Researcher: Which surface of the target, a Bola-like protein from rosids, does this minibinder cover? Here are the sequences.

Target: MASRAAIAMLSRAQRIKSNLQSALEASLLEIEDVSHQHASHAAVRASGSDGETHFNVKIVSTKFEGKSLVNRHRMVYDALADELQSGLHALSIVAKTPQEIAKK

Starting binder: GLSDDEIFEIHRERTLDKLKELMEETGDDDVEIEIEKEEDDGDIWLVLSLFKPGEEEPLAENAFLVKAYPVDNFDDTDFIVSKTWKLYREEKAQ

The predicted pose of the binder on its target:
Amino acid sequence: MASRAAIAMLSRAQRIKSNLQSALEASLLEIEDVSHQHASHAAVRASGSDGETHFNVKIVSTKFEGKSLVNRHRMVYDALADELQSGLHALSIVAKTPQEIAKK
Amino acid sequence: GLSDDEIFEIHRERTLDKLKELMEETGDDDVEIEIEKEEDDGDIWLVLSLFKPGEEEPLAENAFLVKAYPVDNFDDTDFIVSKTWKLYREEKAQ
């Protein structure tokens, strides 16, 4: 009971991290809440004004191998579907394979 | 209402306008811009690619589902475009 109550108290950033780790088995995952820079009057009112509406996501995963840019972005959108329905308004996504990162 | 193609064109036009604004703000026009419409599983995506002029591989790319974003408030897509521009400039400076 206490552990379930603690999980229910996770921030959106923590839930995004957990969902992306679970769905995509990321070897690198960087999540930045940038909502304070991009507050939209409409988006803020729709979300109930609790913030955590805009995020930068950098994710490195082997699950992106052979996937197009759009497919990779859809994989992230799918993993975060509950958040997108409950107040997450925008994601800027960098989705790479480990090989793509090593080549840089 | 608006058709999916009309929604895409509104976002395409705004994405170009936002990039022009960013180019003016930074004083950097050393870029070739490609915006493509891609259909995936019945959804329309806007795909943005930024190239150093003359190169065949983009230095920065991004995509967004056009129906996920309002056509009367561009704060969210401006955010995506701005981050793509920032990535482009960082990659070019490397």

Modeller: It covers a target helix carrying L69, V70, H73, R74 and Y77, and the neighbouring sheet around H54, N56, A90 and S92. The binder's strands meet that helix, while its second helix lies against the sheet. All structures and changes in binding here come from a computational model's judgement of predicted interfaces, and none is measured.

Researcher: What does K83->L do in the binder's second helix?

Modeller: Predicted binding is weaker, so the starting design remains the incumbent. Lysine rests against target N56 and S92, while leucine keeps only S92, and contacts shift elsewhere too. A branched hydrocarbon probably suits these polar neighbours less well.

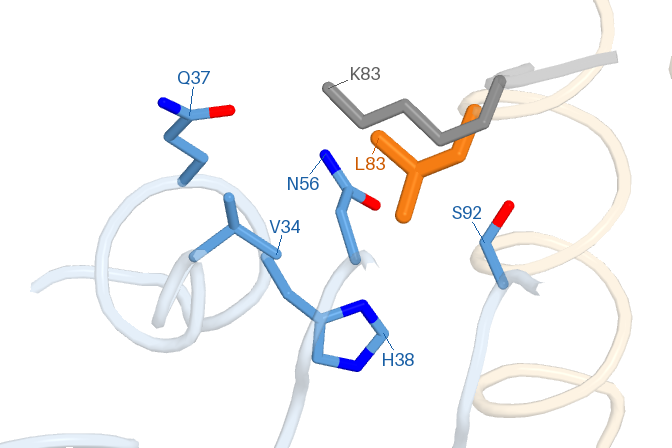
K83->L near target H38, N56 and S92, with the old side chain gray, the new one orange and target residues blue. Throughout, dashed lines are the polar contacts of just the one model drawn; the text counts only contacts that most of the models share.

Researcher: And F79->Y, a turn earlier on that helix?

Modeller: Computed binding goes down, and the swap is dropped. Phenylalanine nestles among target V34, H38, H54, F55, A90, L91 and S92. Tyrosine hydrogen-bonds to target N56 but keeps only V34 and H38 of the old partners. The hydroxyl seems to stop the ring from seating fully.

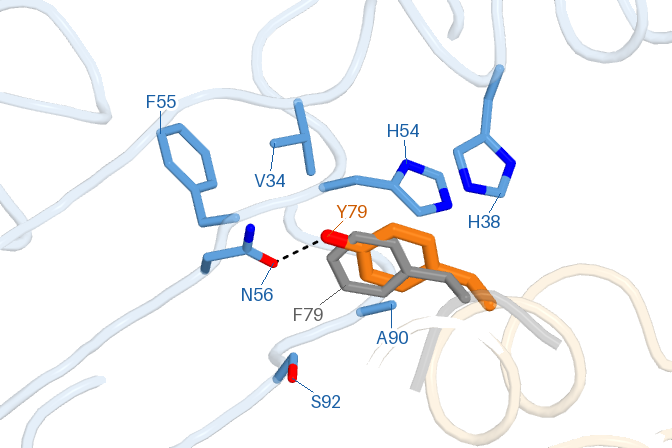
F79->Y among target V34, H38, H54, N56 and A90.

Researcher: What about F64->L, in the binder's third strand?

Modeller: Predicted binding is about the same, so F64 stays. Its ring only grazes target Y77, and leucine makes no lasting contact, so there is apparently little to lose.

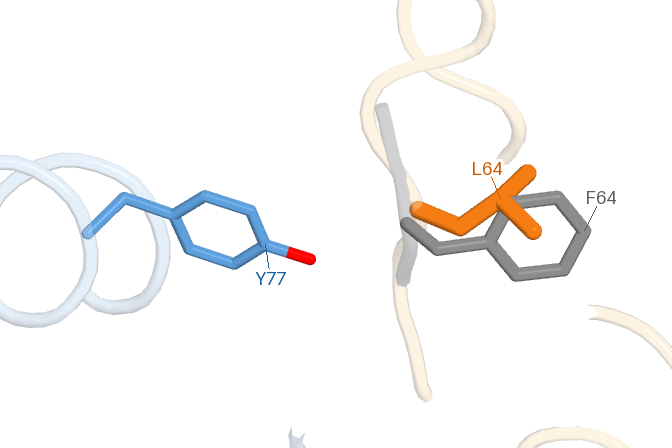
F64->L near target Y77.

Researcher: How does D41->E fare, in a binder loop?

Modeller: Computed binding holds level, and the incumbent stands. The longer glutamate forms a salt bridge with target R74, which aspartate hardly reaches. Binder D40 and D43 already pair with that arginine, so another acid may add little.

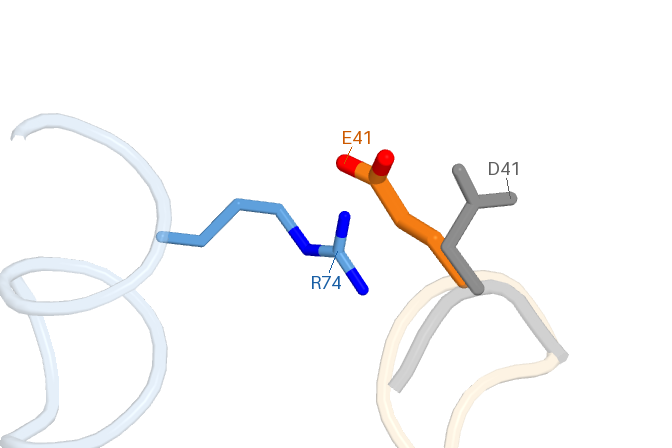
D41->E beside target R74.

Researcher: Suppose D40->L and N62->W come together, in the first and third strands.

Modeller: That design is expected to be a weaker binder and is set aside. L40 touches target V70, N71 and R74, but loses aspartate's salt bridge and backbone hydrogen bond with R74. W62 lies against target H73, L91, S92 and I93, far more contact than asparagine makes. The lost charge pair may outweigh that gain, though neither swap is seen alone.

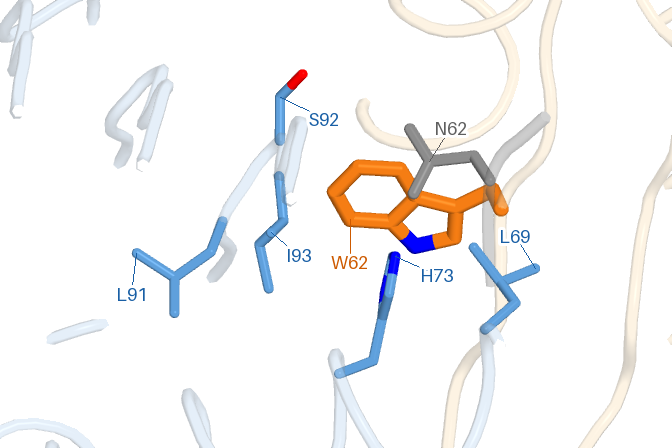
N62->W near target H73, L91, S92 and I93.

Researcher: What happens with D40->W plus F79->V?

Modeller: Predicted binding is much weaker, and neither is kept. W40 leans on target N71 and R74 without aspartate's polar bonds, and binder D41 replaces D43 in pairing with R74. Valine retains only target H38 from phenylalanine's pocket, which it is probably too small to fill. Either swap could account for the drop.

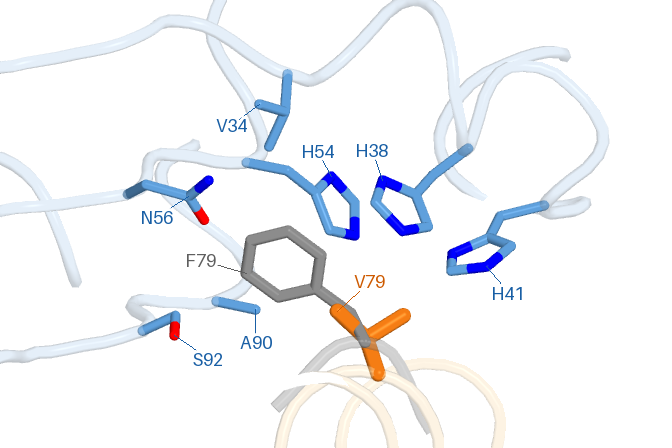
F79->V with target V34, H38, H54 and A90.

Researcher: And W45->I in the second strand, with K83->F?

Modeller: Computed binding goes down sharply, leaving the incumbent in place. Tryptophan spans target V70, H73, R74 and Y77, whereas isoleucine reaches just V70. F83 keeps lysine's contacts with target N56 and S92 and adds V94. Losing the broad ring looks the likelier cause, but the pair can't be separated.

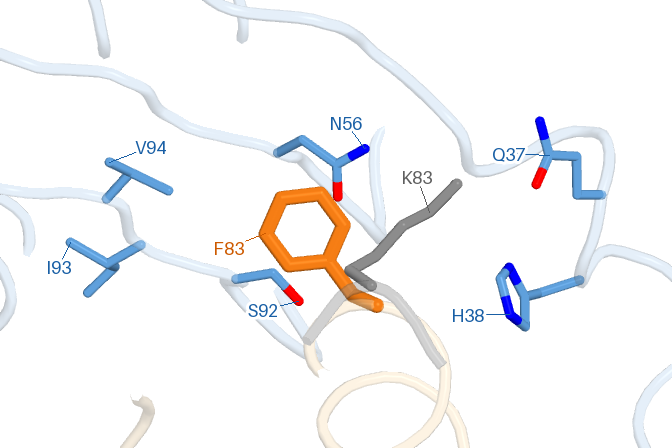
K83->F near target N56, S92 and V94.

Researcher: What comes of L65->I in the third strand and D75->E in the second helix?

Modeller: This design is expected to be a stronger binder and becomes the incumbent. Position 65 trades a faint touch on target Y77 for one on R74. E75 brushes target H38, where aspartate has no regular partner, and binder W45 loses its contact with target Y77. These contacts don't explain the gain.

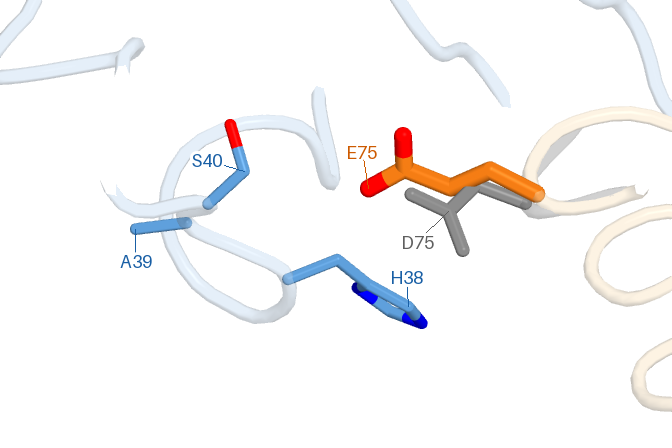
D75->E near target H38, A39 and S40.

Researcher: What if I65->L restores the leucine while E75 remains?

Modeller: Predicted binding is weaker, so I65 stays. Isoleucine barely meets target R74, while leucine settles against target Y77 and binder W45 regains that contact too. Isoleucine therefore matters despite touching less, perhaps because its branch close to the backbone favors a strand.

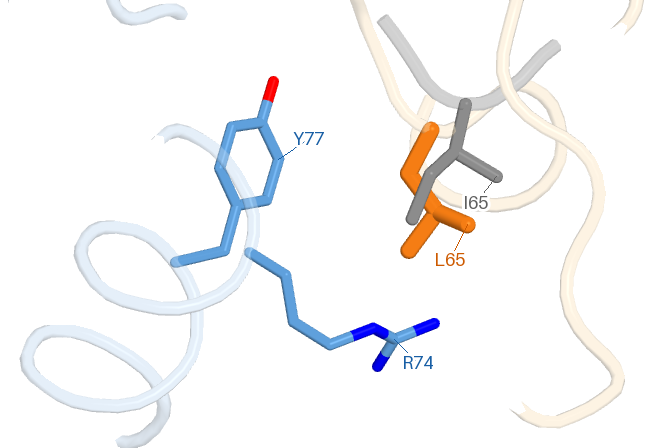
I65->L beside target R74 and Y77.

Researcher: How about N62->V with A63->F, neighbours in that strand?

Modeller: Computed binding goes down a long way, and both are rejected. The model finds no reliable arrangement for the complex, so the new contacts are unknown. In the incumbent, N62 hydrogen-bonds to target S92 and A63 fits against target L69 and H73. Removing the amide or crowding the alanine's space could each be responsible.

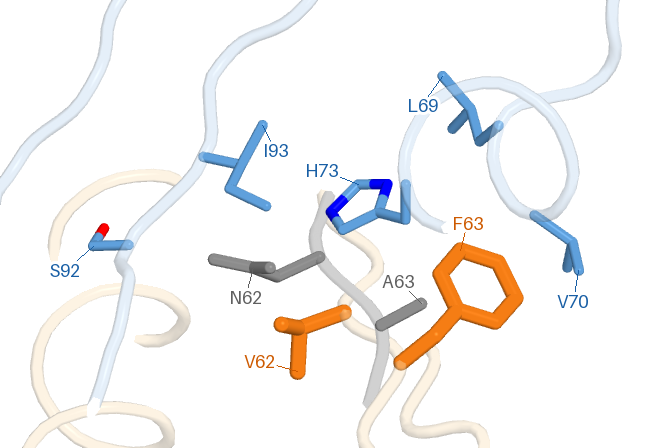
N62->V and A63->F with target L69, H73 and S92.

Researcher: What does A68->L do, in the loop after that strand?

Modeller: Predicted binding is stronger, making this the incumbent. Alanine has no consistent contact, but leucine reaches target Y77. Covering part of that aromatic ring with a nonpolar side chain plausibly supplies the gain.

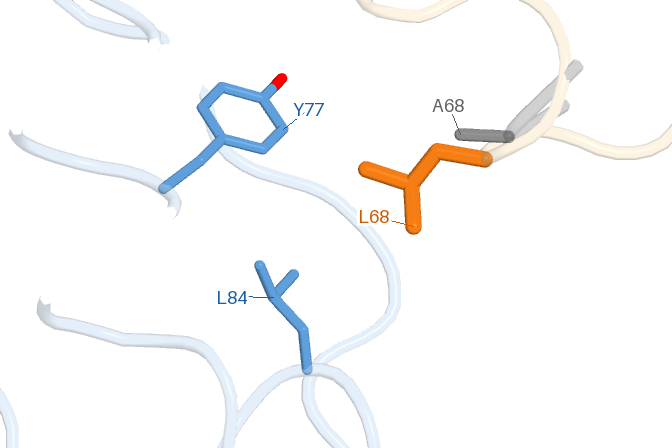
A68->L near target Y77 and L84.

Researcher: And E38->Q, in the binder's first strand?

Modeller: Computed binding is essentially unchanged, and E38 is retained. Both side chains rest on target V70, which suggests that their shared shape matters more than the charge.

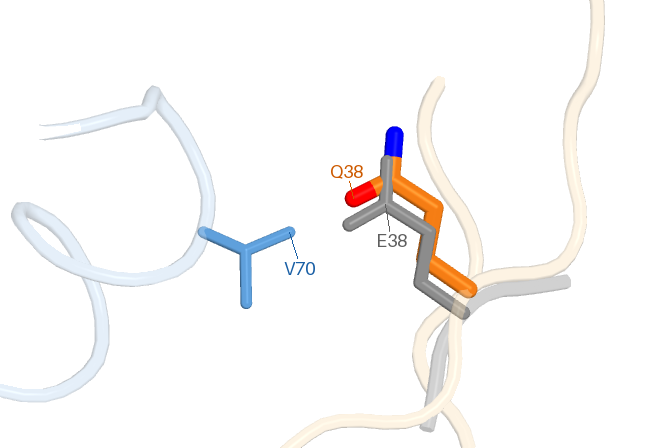
E38->Q beside target V70.

Researcher: What about L68->G?

Modeller: The design is expected to be a weaker binder, so L68 stays. Glycine gives up the contact with target Y77. Binder N62 and Y69 also lose their hydrogen bonds to target S92 and Y77, respectively. Besides removing the nonpolar cover, glycine may loosen the loop.

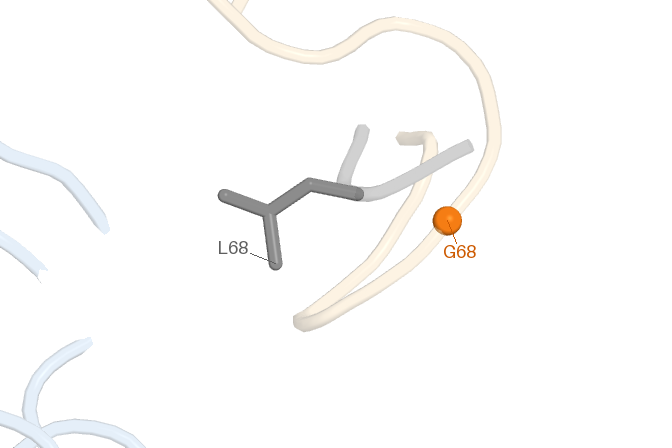
L68->G, with the old binder laid onto the new pose.

Researcher: How do L87->F and E91->K fare, late in the second helix?

Modeller: Predicted binding is far weaker, and the incumbent holds. Leucine skims target V94, while phenylalanine finds no stable partner. E91 forms a salt bridge with target K104, and lysine replaces that with a glancing encounter between like charges. Binder F79 also loses target L91. The charge reversal is a plausible cause, but it isn't isolated.

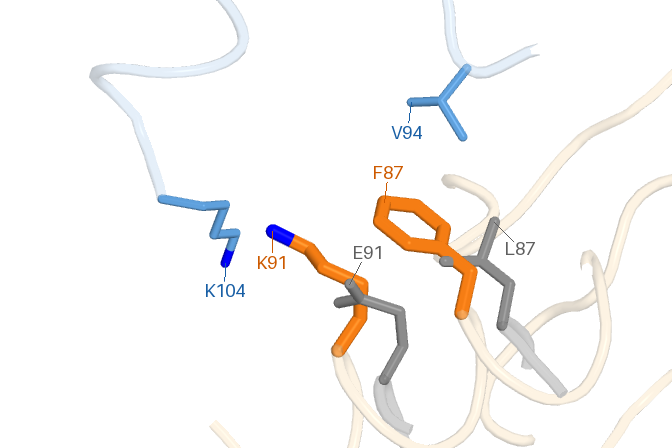
L87->F and E91->K with target V94 and K104.

Researcher: And A63->D, in the third strand?

Modeller: Computed binding goes down, so alanine remains. It touches target L69 and makes a backbone hydrogen bond with H73. Aspartate also bonds to H73 and presses against L69, V70 and H73. Tucking a charge beside those nonpolar residues probably costs more than the added contact returns.

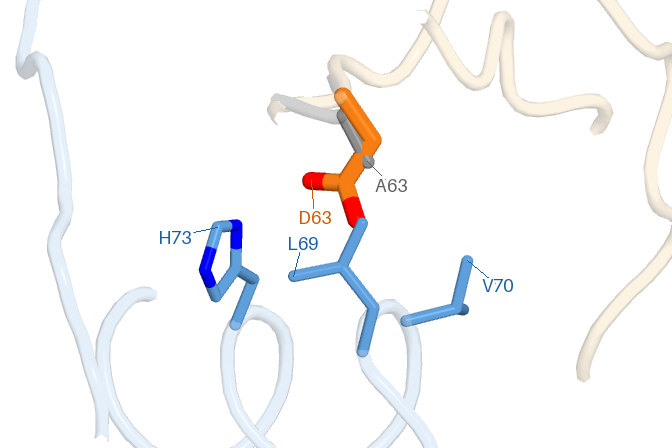
A63->D against target L69, V70 and H73.

Researcher: What follows from E61->W in that strand, with Y69->E in the loop?

Modeller: That design is expected to be a much weaker binder and is discarded. W61 sits on target L69, as glutamate does. E69 loses tyrosine's hydrogen bond to target Y77 and its contact with A90. Binder L68 also leaves target Y77, and binder D76 leaves target H54 and A90, although E75 picks up H54. The loop's hold seems disrupted, but neither swap can be blamed alone.

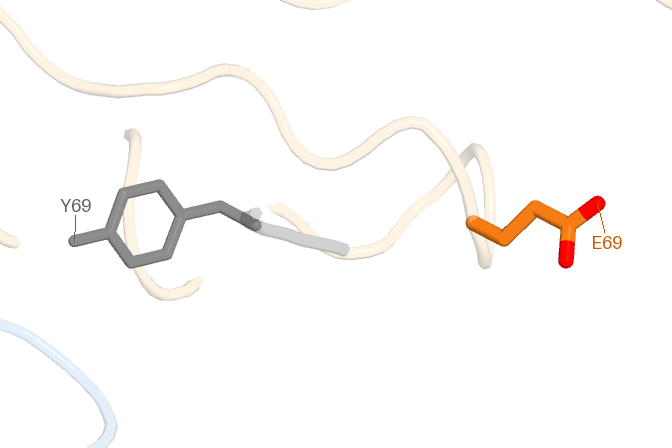
Y69->E, with the old binder laid onto the new pose.

Researcher: What does K83->Q do in the second helix?

Modeller: Computed binding goes up, and this design takes over as incumbent. Glutamine keeps lysine's contacts with target N56 and S92 and adds hydrogen bonds to H38 and N56. Binder N62 also gains a bond to the backbone of target I93. An amide can both donate and accept hydrogen bonds, which likely suits this polar patch better than lysine or leucine.

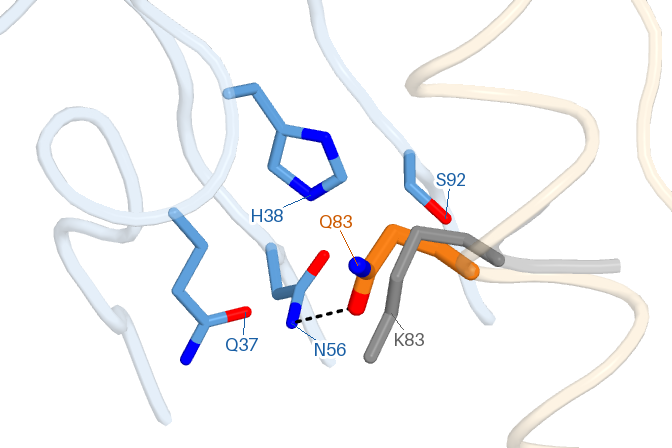
K83->Q near target H38, N56 and S92.

Researcher: And Y69->K, in the binder's loop?

Modeller: Predicted binding hardly moves, so Y69 stays. Tyrosine touches target A90 and hydrogen-bonds to Y77 and the L91 backbone, whereas lysine bonds to the backbone of target H89. Binder I65 replaces L68 against target Y77. The new contacts may offset the lost ones.

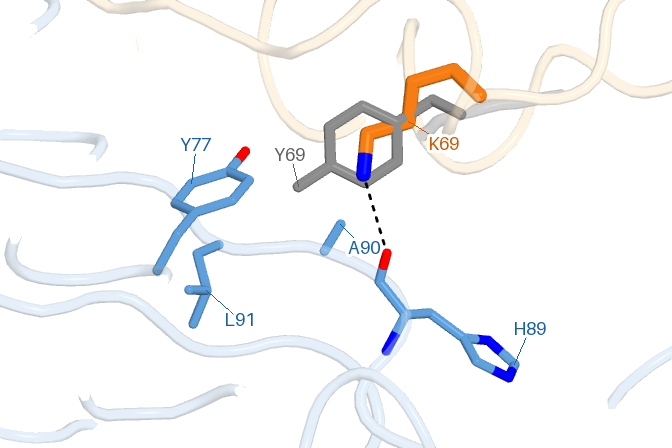
Y69->K near target Y77, H89, A90 and L91.

Researcher: Which design comes out best overall?

Modeller: The one carrying L65->I, A68->L, D75->E and K83->Q. Its predicted binding is much stronger than the starting design's, and its interface is modelled with confidence.

Final binder: GLSDDEIFEIHRERTLDKLKELMEETGDDDVEIEIEKEEDDGDIWLVLSLFKPGEEEPLAENAFIVKLYPVDNFEDTDFIVSQTWKLYREEKAQ

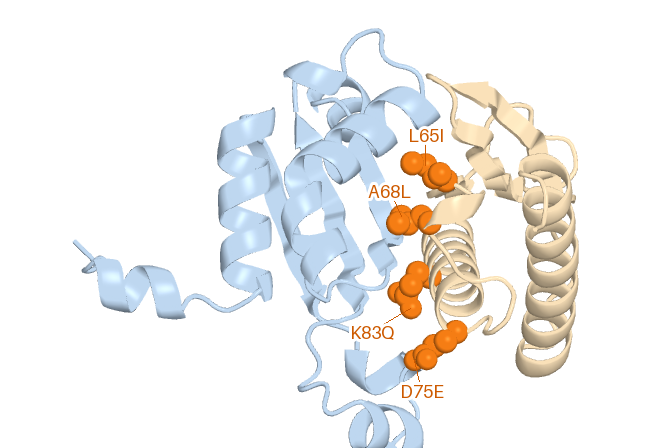
The whole final complex, with the target pale blue, the binder pale orange and side chains that differ from the start as orange spheres.

Researcher: So what does this target want from a binder?

Modeller: On the sheet side, the predictions favor phenylalanine at binder position 79, in the pocket around target V34, H54 and A90, and glutamine at 83 to bond with target H38 and N56. On the helix side, they favor leucine at 68 against target Y77, a small uncharged residue at 63, and isoleucine over leucine at 65.

Paired swaps suggest, less firmly, keeping binder W45 across the target helix, D40 against target R74, N62 beside target S92, and an acid at 91. E75 comes along without separate evidence. Binder positions 38, 41 and 64 tolerate the conservative swaps tried, and 69 accepts lysine, though the design with glutamate there fares poorly.

The predictions argue against a hydroxyl on the ring at 79, leucine at 83, an acid at 63 and glycine at 68. They also caution against choosing a side chain merely because it touches more of the target, since several designs gain contacts while their computed binding goes down.